The target was an antibiotic biosynthesis monooxygenase from an Acidimicrobiia bacterium.

Target sequence: MSDTNGNEVLSVVAWVRAEPGAEDTVRETLAGFVAPTLKEEGCVDYQLHGVNDDPGLFYFVEYWRSEEDLERHIASPHIRDGSDAVTHLILEHGEMRMTQIA

Starting minibinder sequence: MKYKVEVSFSRRGRKTISVSLELDTRNGTKESLLALAAIARLVQAIRNKPDGDEYSPEEARRLIREGFAAYEEEERRRSQ

Modelled complex:
């Protein structure tokens, strides 16, 4: 998982809870992020998971070559536009970023 | 292995919490990531209960660290 050029792989888990009743709309929007994100230069992997028996809870498991690549992804038009379109339907969001430092 | 971990939670109608911590562990990166994410999600879920208390960033960090320590203790028992 580590990059030997002095940049550590950035590991990310993010979770999203849709407002009750908006689960399908949120799922479709989030699913639409996956293919374009996998094409991004700094993306090592990008996975969307649903949760059994909890249709409104979603997890992303992500690996990026650097924090700079993740920030570029967040600022990209496909993420910005999709997030803006769905943000009013998201009740909760969480994110954890982790890097090996020794 | 030592890790830097940054966590944020947000919920409509509540202030966003952001915390940073460092962990030193024998667990690998993927195992640590998934365990810590599960713990962080539970800390958020407890805070967001209808009668839940608001956690300060320091309290959230403490709960995450303590939860990971408990996880590590259980892993040691299973490994022995």

All structures were computed, and every verdict on binding reflects a predicted score for the interface rather than a measurement.

## Variant 1

Y3N+E22P greatly underperformed the starting design in silico. Binder Y3, on the first strand, had rested against target M98 and Q100, and E22, on the second, against target I101. The variant could not be placed reliably. Asparagine offers less nonpolar surface than tyrosine and proline disrupts strand hydrogen bonding, so either could have been responsible.

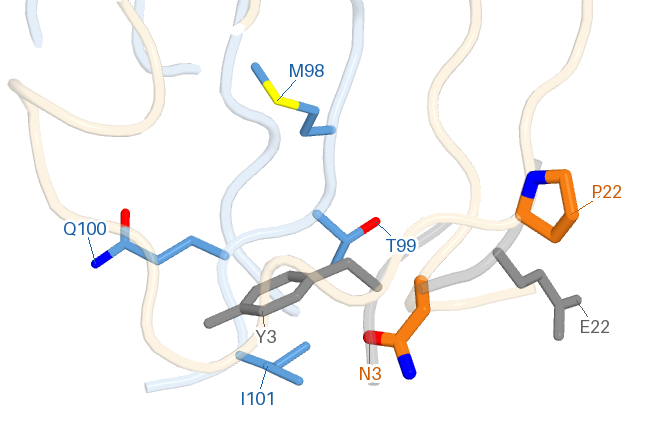
Y3N+E22P near target M98, Q100 and I101, with old side chains in gray, new ones in orange and target residues in blue. These views use one predicted model apiece and draw its polar contacts as dashes; the text follows the consensus of the predictions, so the two can differ.

## Variant 2

With K2N+V7N, predicted affinity fell steeply. Binder K2 had paired its backbone with target I101 and A102, while V7 touched target M96. No dependable binding geometry emerged. A polar amide beside methionine was a plausible liability, although its effect was not isolated.

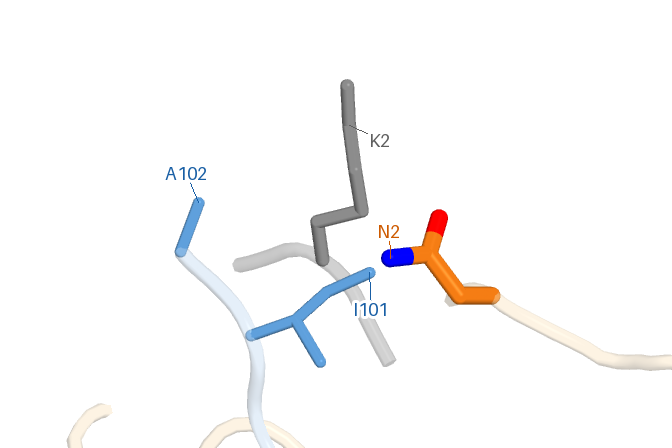
K2N, laid onto the earlier design's pose, beside target I101 and A102.

## Variant 3

R11K+S32Q+A40V+R41Y ranked worse than the current lead, still the starting design. On the binder's first strand, lysine lost R11's salt bridge to target E92 and its contact with L91. In the first helix, Q32 let go of target M98, while V40 stayed against W15. Binder Y41 gained hydrogen bonds to target R17 and E92, but these apparently did not offset the losses.

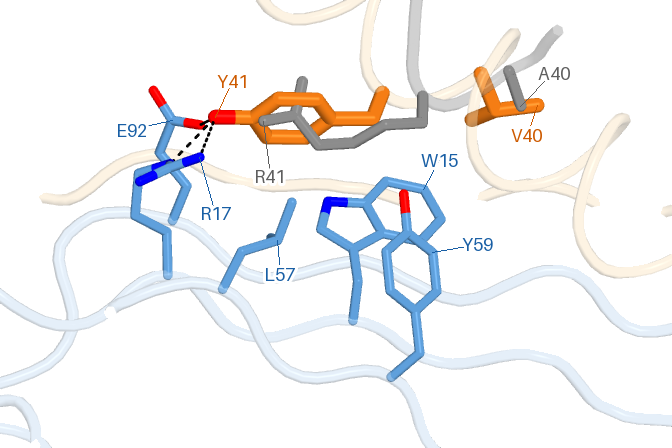
R41Y+A40V among target W15, R17, L57, Y59 and E92.

## Variant 4

M1L+R11A+R12K+L36M was predicted to weaken binding. Binder A11 could not form the salt bridge to target E92. In the adjoining loop, K12 retained the one to target E19 but lost arginine's hydrogen bonds to the T87 and I90 backbones, consistent with lysine having fewer donors. Binder L1 only grazed the target, whereas M36 added contact with target M98.

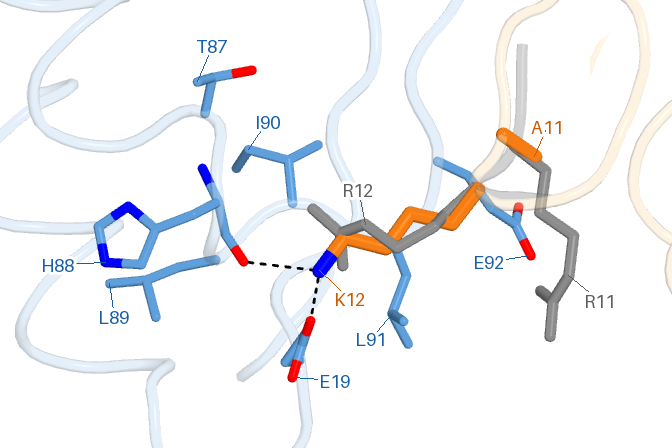
R12K+R11A beside target E19 and the stretch from T87 to E92.

## Variant 5

E6Y+R41I was inferior by the score. Binder Y6 removed a like-charge approach to target E67 and lay against R97, keeping the backbone pairing. However, I41 gave up the arginine's contacts with target W15 and L57, perhaps because the short, branched side chain lacked the reach.

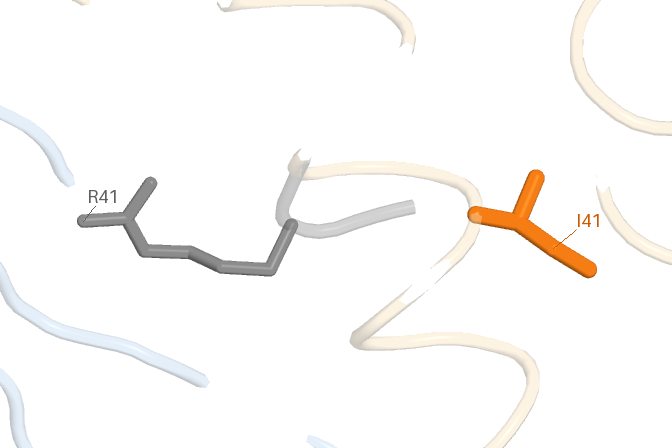
R41I, with the old binder laid onto the new pose and no target residue near enough to draw.

## Variant 6

Predicted affinity fell with F9W+S10Q. Binder W9 still met target W15, and Q10 kept its backbone pairing with H93 but lost serine's additional hydrogen bond. The binder's first helix lost contacts with target V13, W15 and M98, suggesting that the added bulk may have unsettled it.

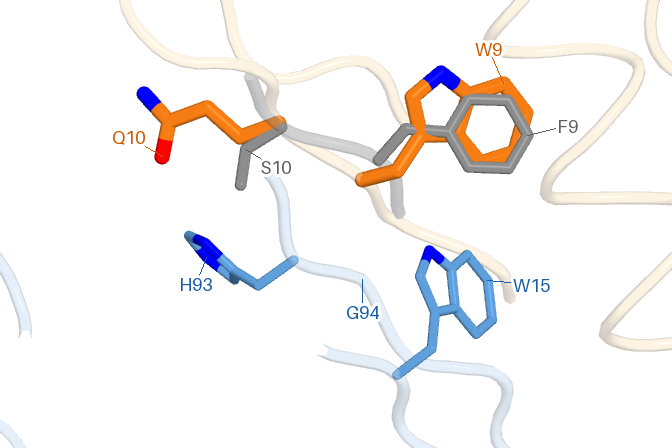
S10Q+F9W next to target W15, H93 and G94.

## Variant 7

M1S+V5W+R12D+L33E ranked far worse. Binder L33 had nestled among target S11, V13, Y63, M96 and M98; glutamate, poorly suited to that largely nonpolar patch, made no lasting contact. Binder D12 replaced a positive partner for target E19 with a negative charge and kept only the backbone link to L91. Although binder S1 hydrogen-bonded to target Q100 and W5 still touched both methionines, the binder shifted position.

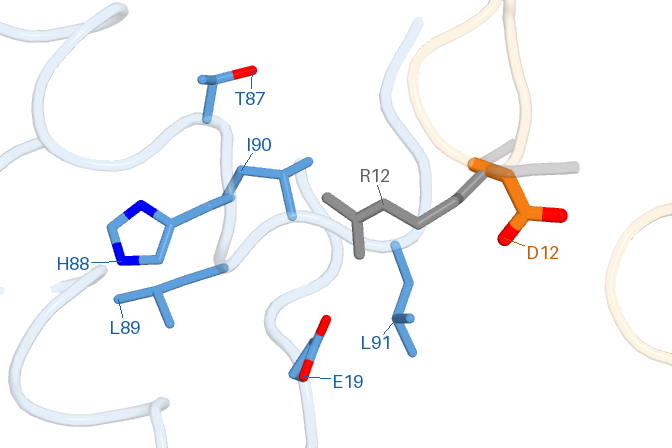
R12D near target E19 and the stretch from T87 to L91.

## Variant 8

K2D+S8E+S10V+L36V left predicted affinity essentially unchanged and was not retained. All three mutated binder strand positions kept their backbone hydrogen bonds, to target I101, A102, E95 and H93, which probably explained their tolerance of very different side chains. The binder moved, and V36 met target Y59 instead of M96.

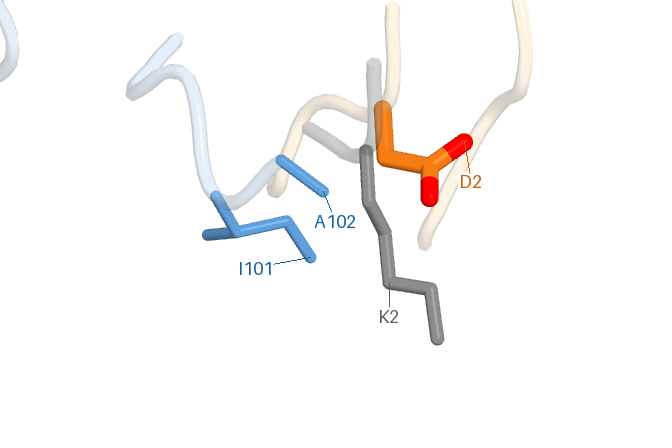
K2D alongside target I101 and A102.

## Variant 9

R41M+F68W ranked about level with the current lead, which stayed in place. Binder M41 preserved contact with target W15 and removed a positive charge near R17, but no longer reached L57. In the binder's second helix, position 68 had no persistent target contact before or after.

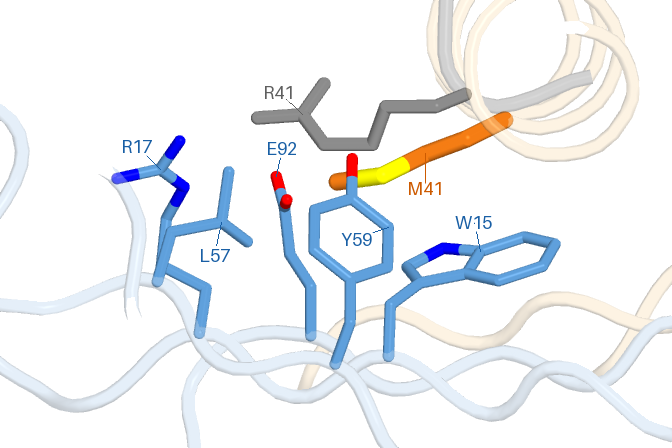
R41M among target W15, R17, L57, Y59 and E92.

## Variant 10

K4A+E22R underperformed in silico. Both binder positions still touched target I101, and A4 maintained the backbone pairing with T99. Binder S32 lost contact with target M98 while other contacts formed, and these changes offered no clear explanation.

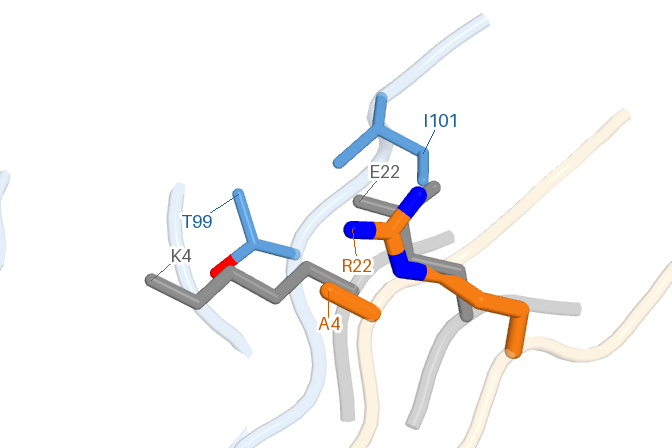
K4A+E22R beside target T99 and I101.

## Variant 11

The score judged R12L+R41Y inferior. Binder L12 kept the backbone link to target L91 but could neither form a salt bridge with E19 nor donate side-chain hydrogen bonds. The binder shifted, and Y41 lacked any stable target contact, so its hydrogen bonds in variant 3 evidently depended on context.

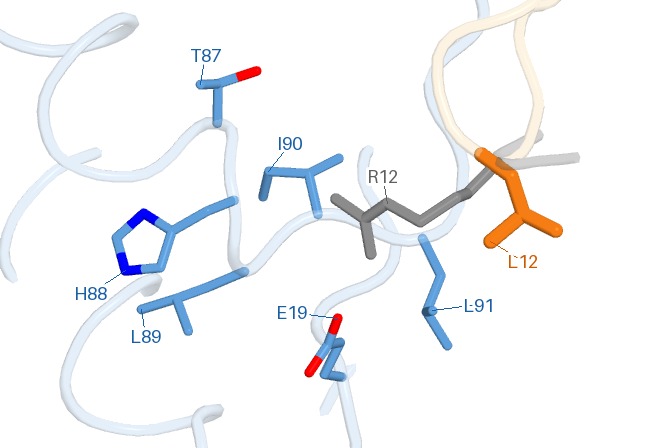
R12L near target E19 and the stretch from T87 to L91.

## Variant 12

K2Y+L33M made no appreciable difference in silico and was not adopted. Binder Y2 preserved the pairing with target I101 and A102. Binder M33 reproduced leucine's contacts with target S11, V13, Y63, M96 and M98, as might be expected of a flexible hydrophobic side chain of similar size.

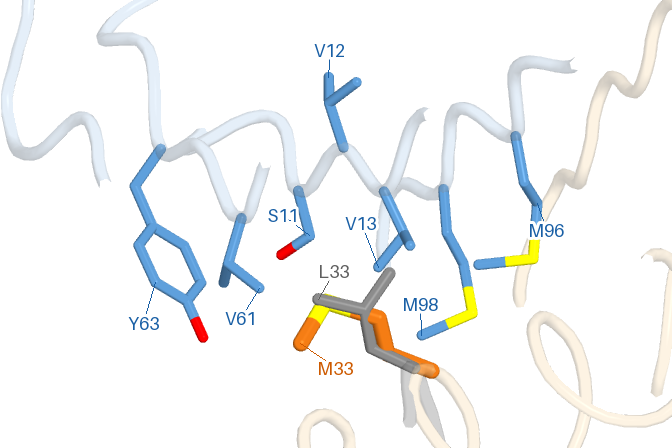
L33M surrounded by target S11, V13, V61, Y63, M96 and M98.

## Variant 13

E6S+F9D was predicted to weaken binding severely. The complex could not be modelled with confidence, even though serine removed the binder charge near target E67. Binder F9 had lain against target W15, and exchanging that aromatic ring for a carboxylate seemed the likelier cause, though it was not tested alone.

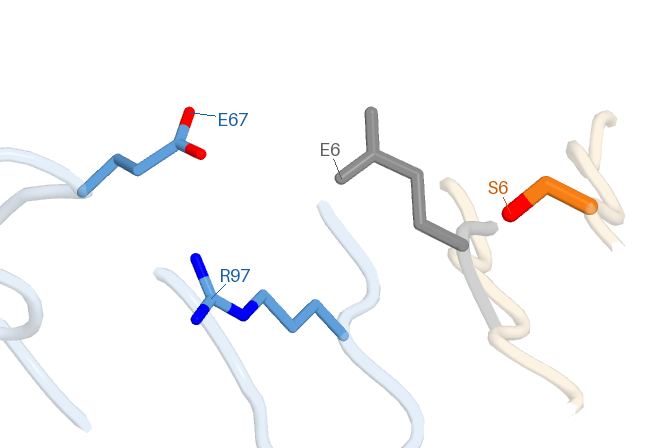
E6S, laid onto the earlier design's pose, near target E67 and R97.

## Variant 14

R12P+T29V performed much like the current lead in silico and did not replace it. Binder V29 kept threonine's contact with target M98. Binder P12 merely brushed target I90 and L91, losing all of the arginine's polar bonds, and R11 lost its salt bridge to target E92. The contacts did not explain the unchanged result, which suggested that neither arginine's bonding was indispensable.

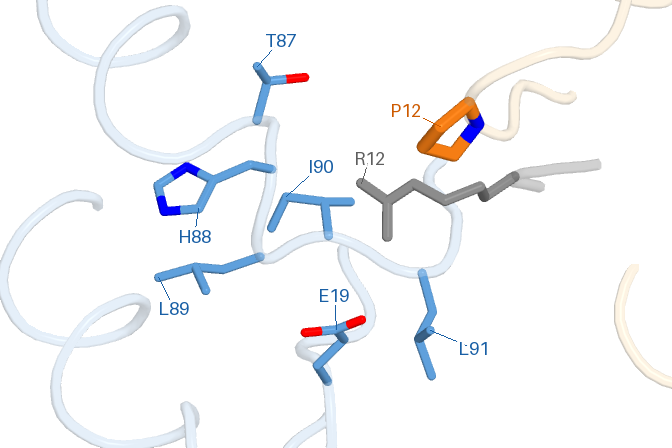
R12P near target E19 and the stretch from T87 to L91.

## Variant 15

Predicted affinity dropped sharply with Y3A+K4Y+R11N+L36H. Binder A3 lost tyrosine's contact with target M98 and only skimmed Q100, while Y4 preserved lysine's interactions. Binder N11 gave up the salt bridge to target E92, and H36 moved from M96 to Y59 as the pose changed. Reduced nonpolar cover over the target methionines may have contributed.

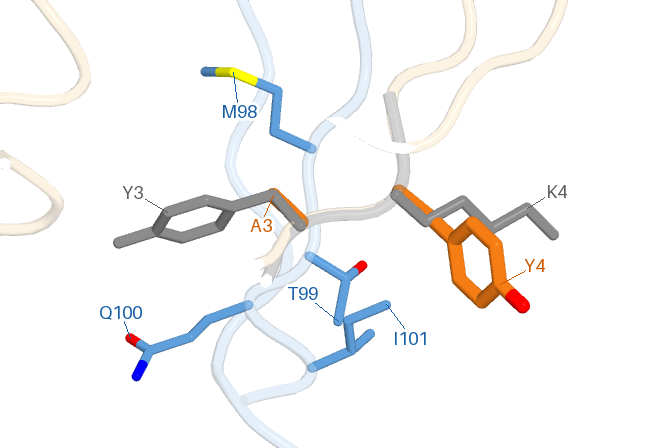
K4Y+Y3A along target M98, T99, Q100 and I101.

## Variant 16

V5D+R12I ranked far worse, and no trustworthy complex was obtained. Binder V5 had sat against target M96 and M98, where a charge would be costly to bury. Isoleucine also removed the polar side chain at binder position 12, but the milder results with leucine and proline there pointed tentatively to V5D.

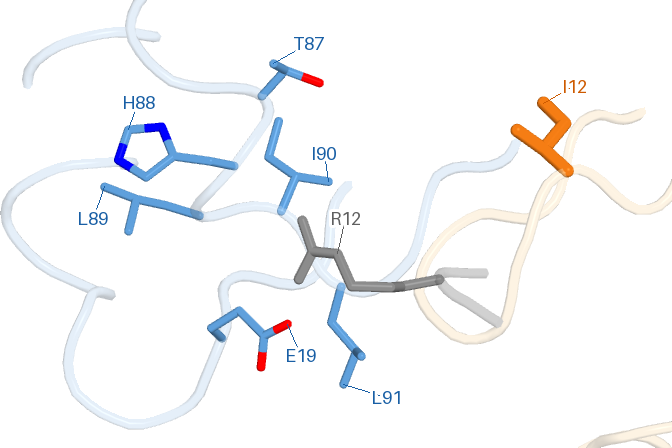
R12I, laid onto the earlier design's pose, near target E19 and the stretch from T87 to L91.

## Variant 17

R41M+Y55L outperformed the starting design in silico and became the current lead. Binder M41 again touched target W15 without placing a charge near R17, while loop position 55 had no sustained target contact with either residue. Elsewhere, binder K30 gained a hydrogen bond to target Q47. Because R41M had been neutral alongside F68W, the gain could not be assigned to either mutation alone.

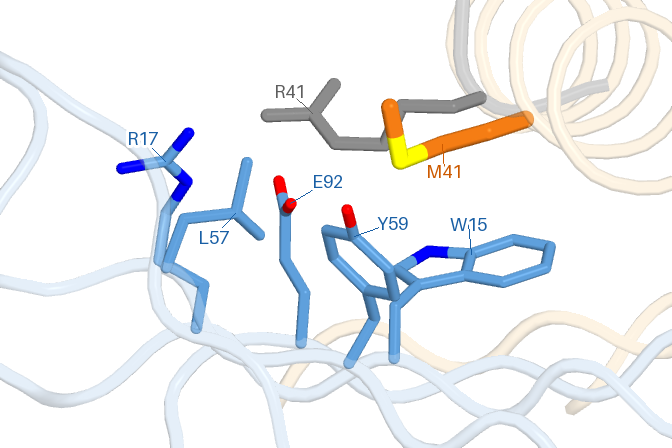
R41M beside target W15, R17, L57, Y59 and E92.

## Variant 18

Added to the current lead, E31T+S32E+L36A+Q44R raised predicted affinity, and all four mutations were kept. Binder positions 31 and 32, disengaged in that lead, now met the target: T31 hydrogen-bonded to S11 and touched M98, while E32 hydrogen-bonded to Y63 and touched V61. Binder A36 relinquished target M96 and M98, and position 44 remained out of contact. The pose shifted, bringing binder A35 against target V13 and M96, and A38 against M96. This reseating of the helix may have underlain the gain.

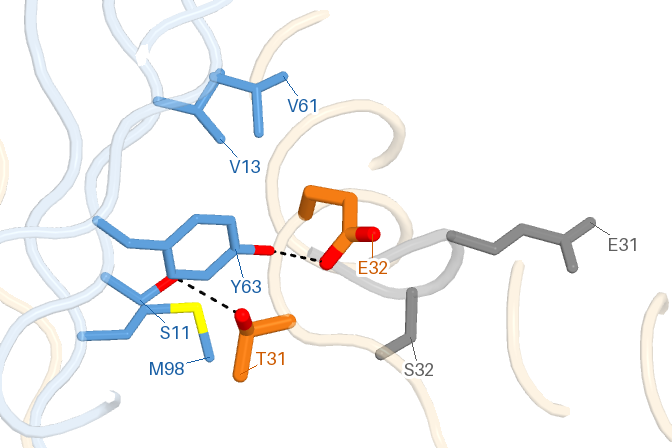
E31T+S32E, with the old binder laid onto the new pose, among target S11, V13, V61, Y63 and M98.

## The resulting design

Variant 18 ranked best overall and had a confidently predicted interface. It differed from the start by E31T+S32E+L36A+R41M+Q44R+Y55L.

Final sequence: MKYKVEVSFSRRGRKTISVSLELDTRNGTKTELLAAAAIAMLVRAIRNKPDGDELSPEEARRLIREGFAAYEEEERRRSQ

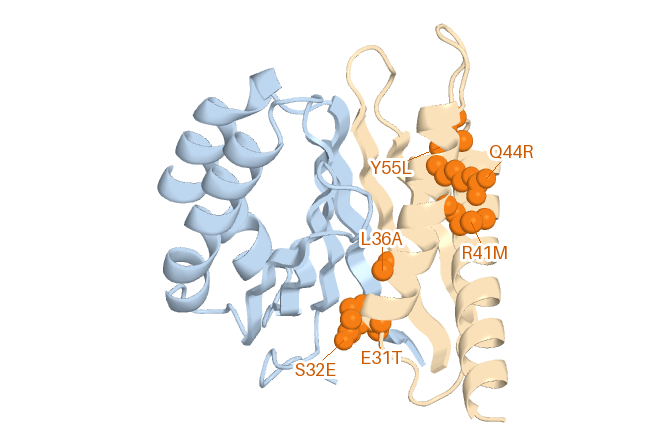
The whole final complex, with the target in pale blue, the binder in pale orange and side chains that differ from the start as orange spheres.

The predictions favored a binder strand paired with the target backbone from L91 to A102. Binder positions 2, 8 and 10, which bonded mainly through the backbone, accepted varied side chains. Positions 3, 5, 7 and 9 appeared to need nonpolar or aromatic residues against target M96, M98, Q100 and W15. Arginines at binder positions 11 and 12 complemented target E92 and E19, although one variant lost both salt bridges without penalty.

For the binder's first helix, the predictions favored nonpolar cover of target V13, W15 and M96, finally supplied by A35, A38, I39 and V43, with I64 and F68 of the second helix also reaching M96. Hydrogen-bonding residues at binder positions 31 and 32 suited target S11 and Y63, and uncharged methionine was acceptable at position 41.

The changes to avoid were those seen in the poorest predictions: small or polar replacements at binder positions 3 and 7, acids at 5, 9 or, in the starting pose, 33, and proline in the second strand. Each was accompanied by other mutations, so these preferences remained inferences.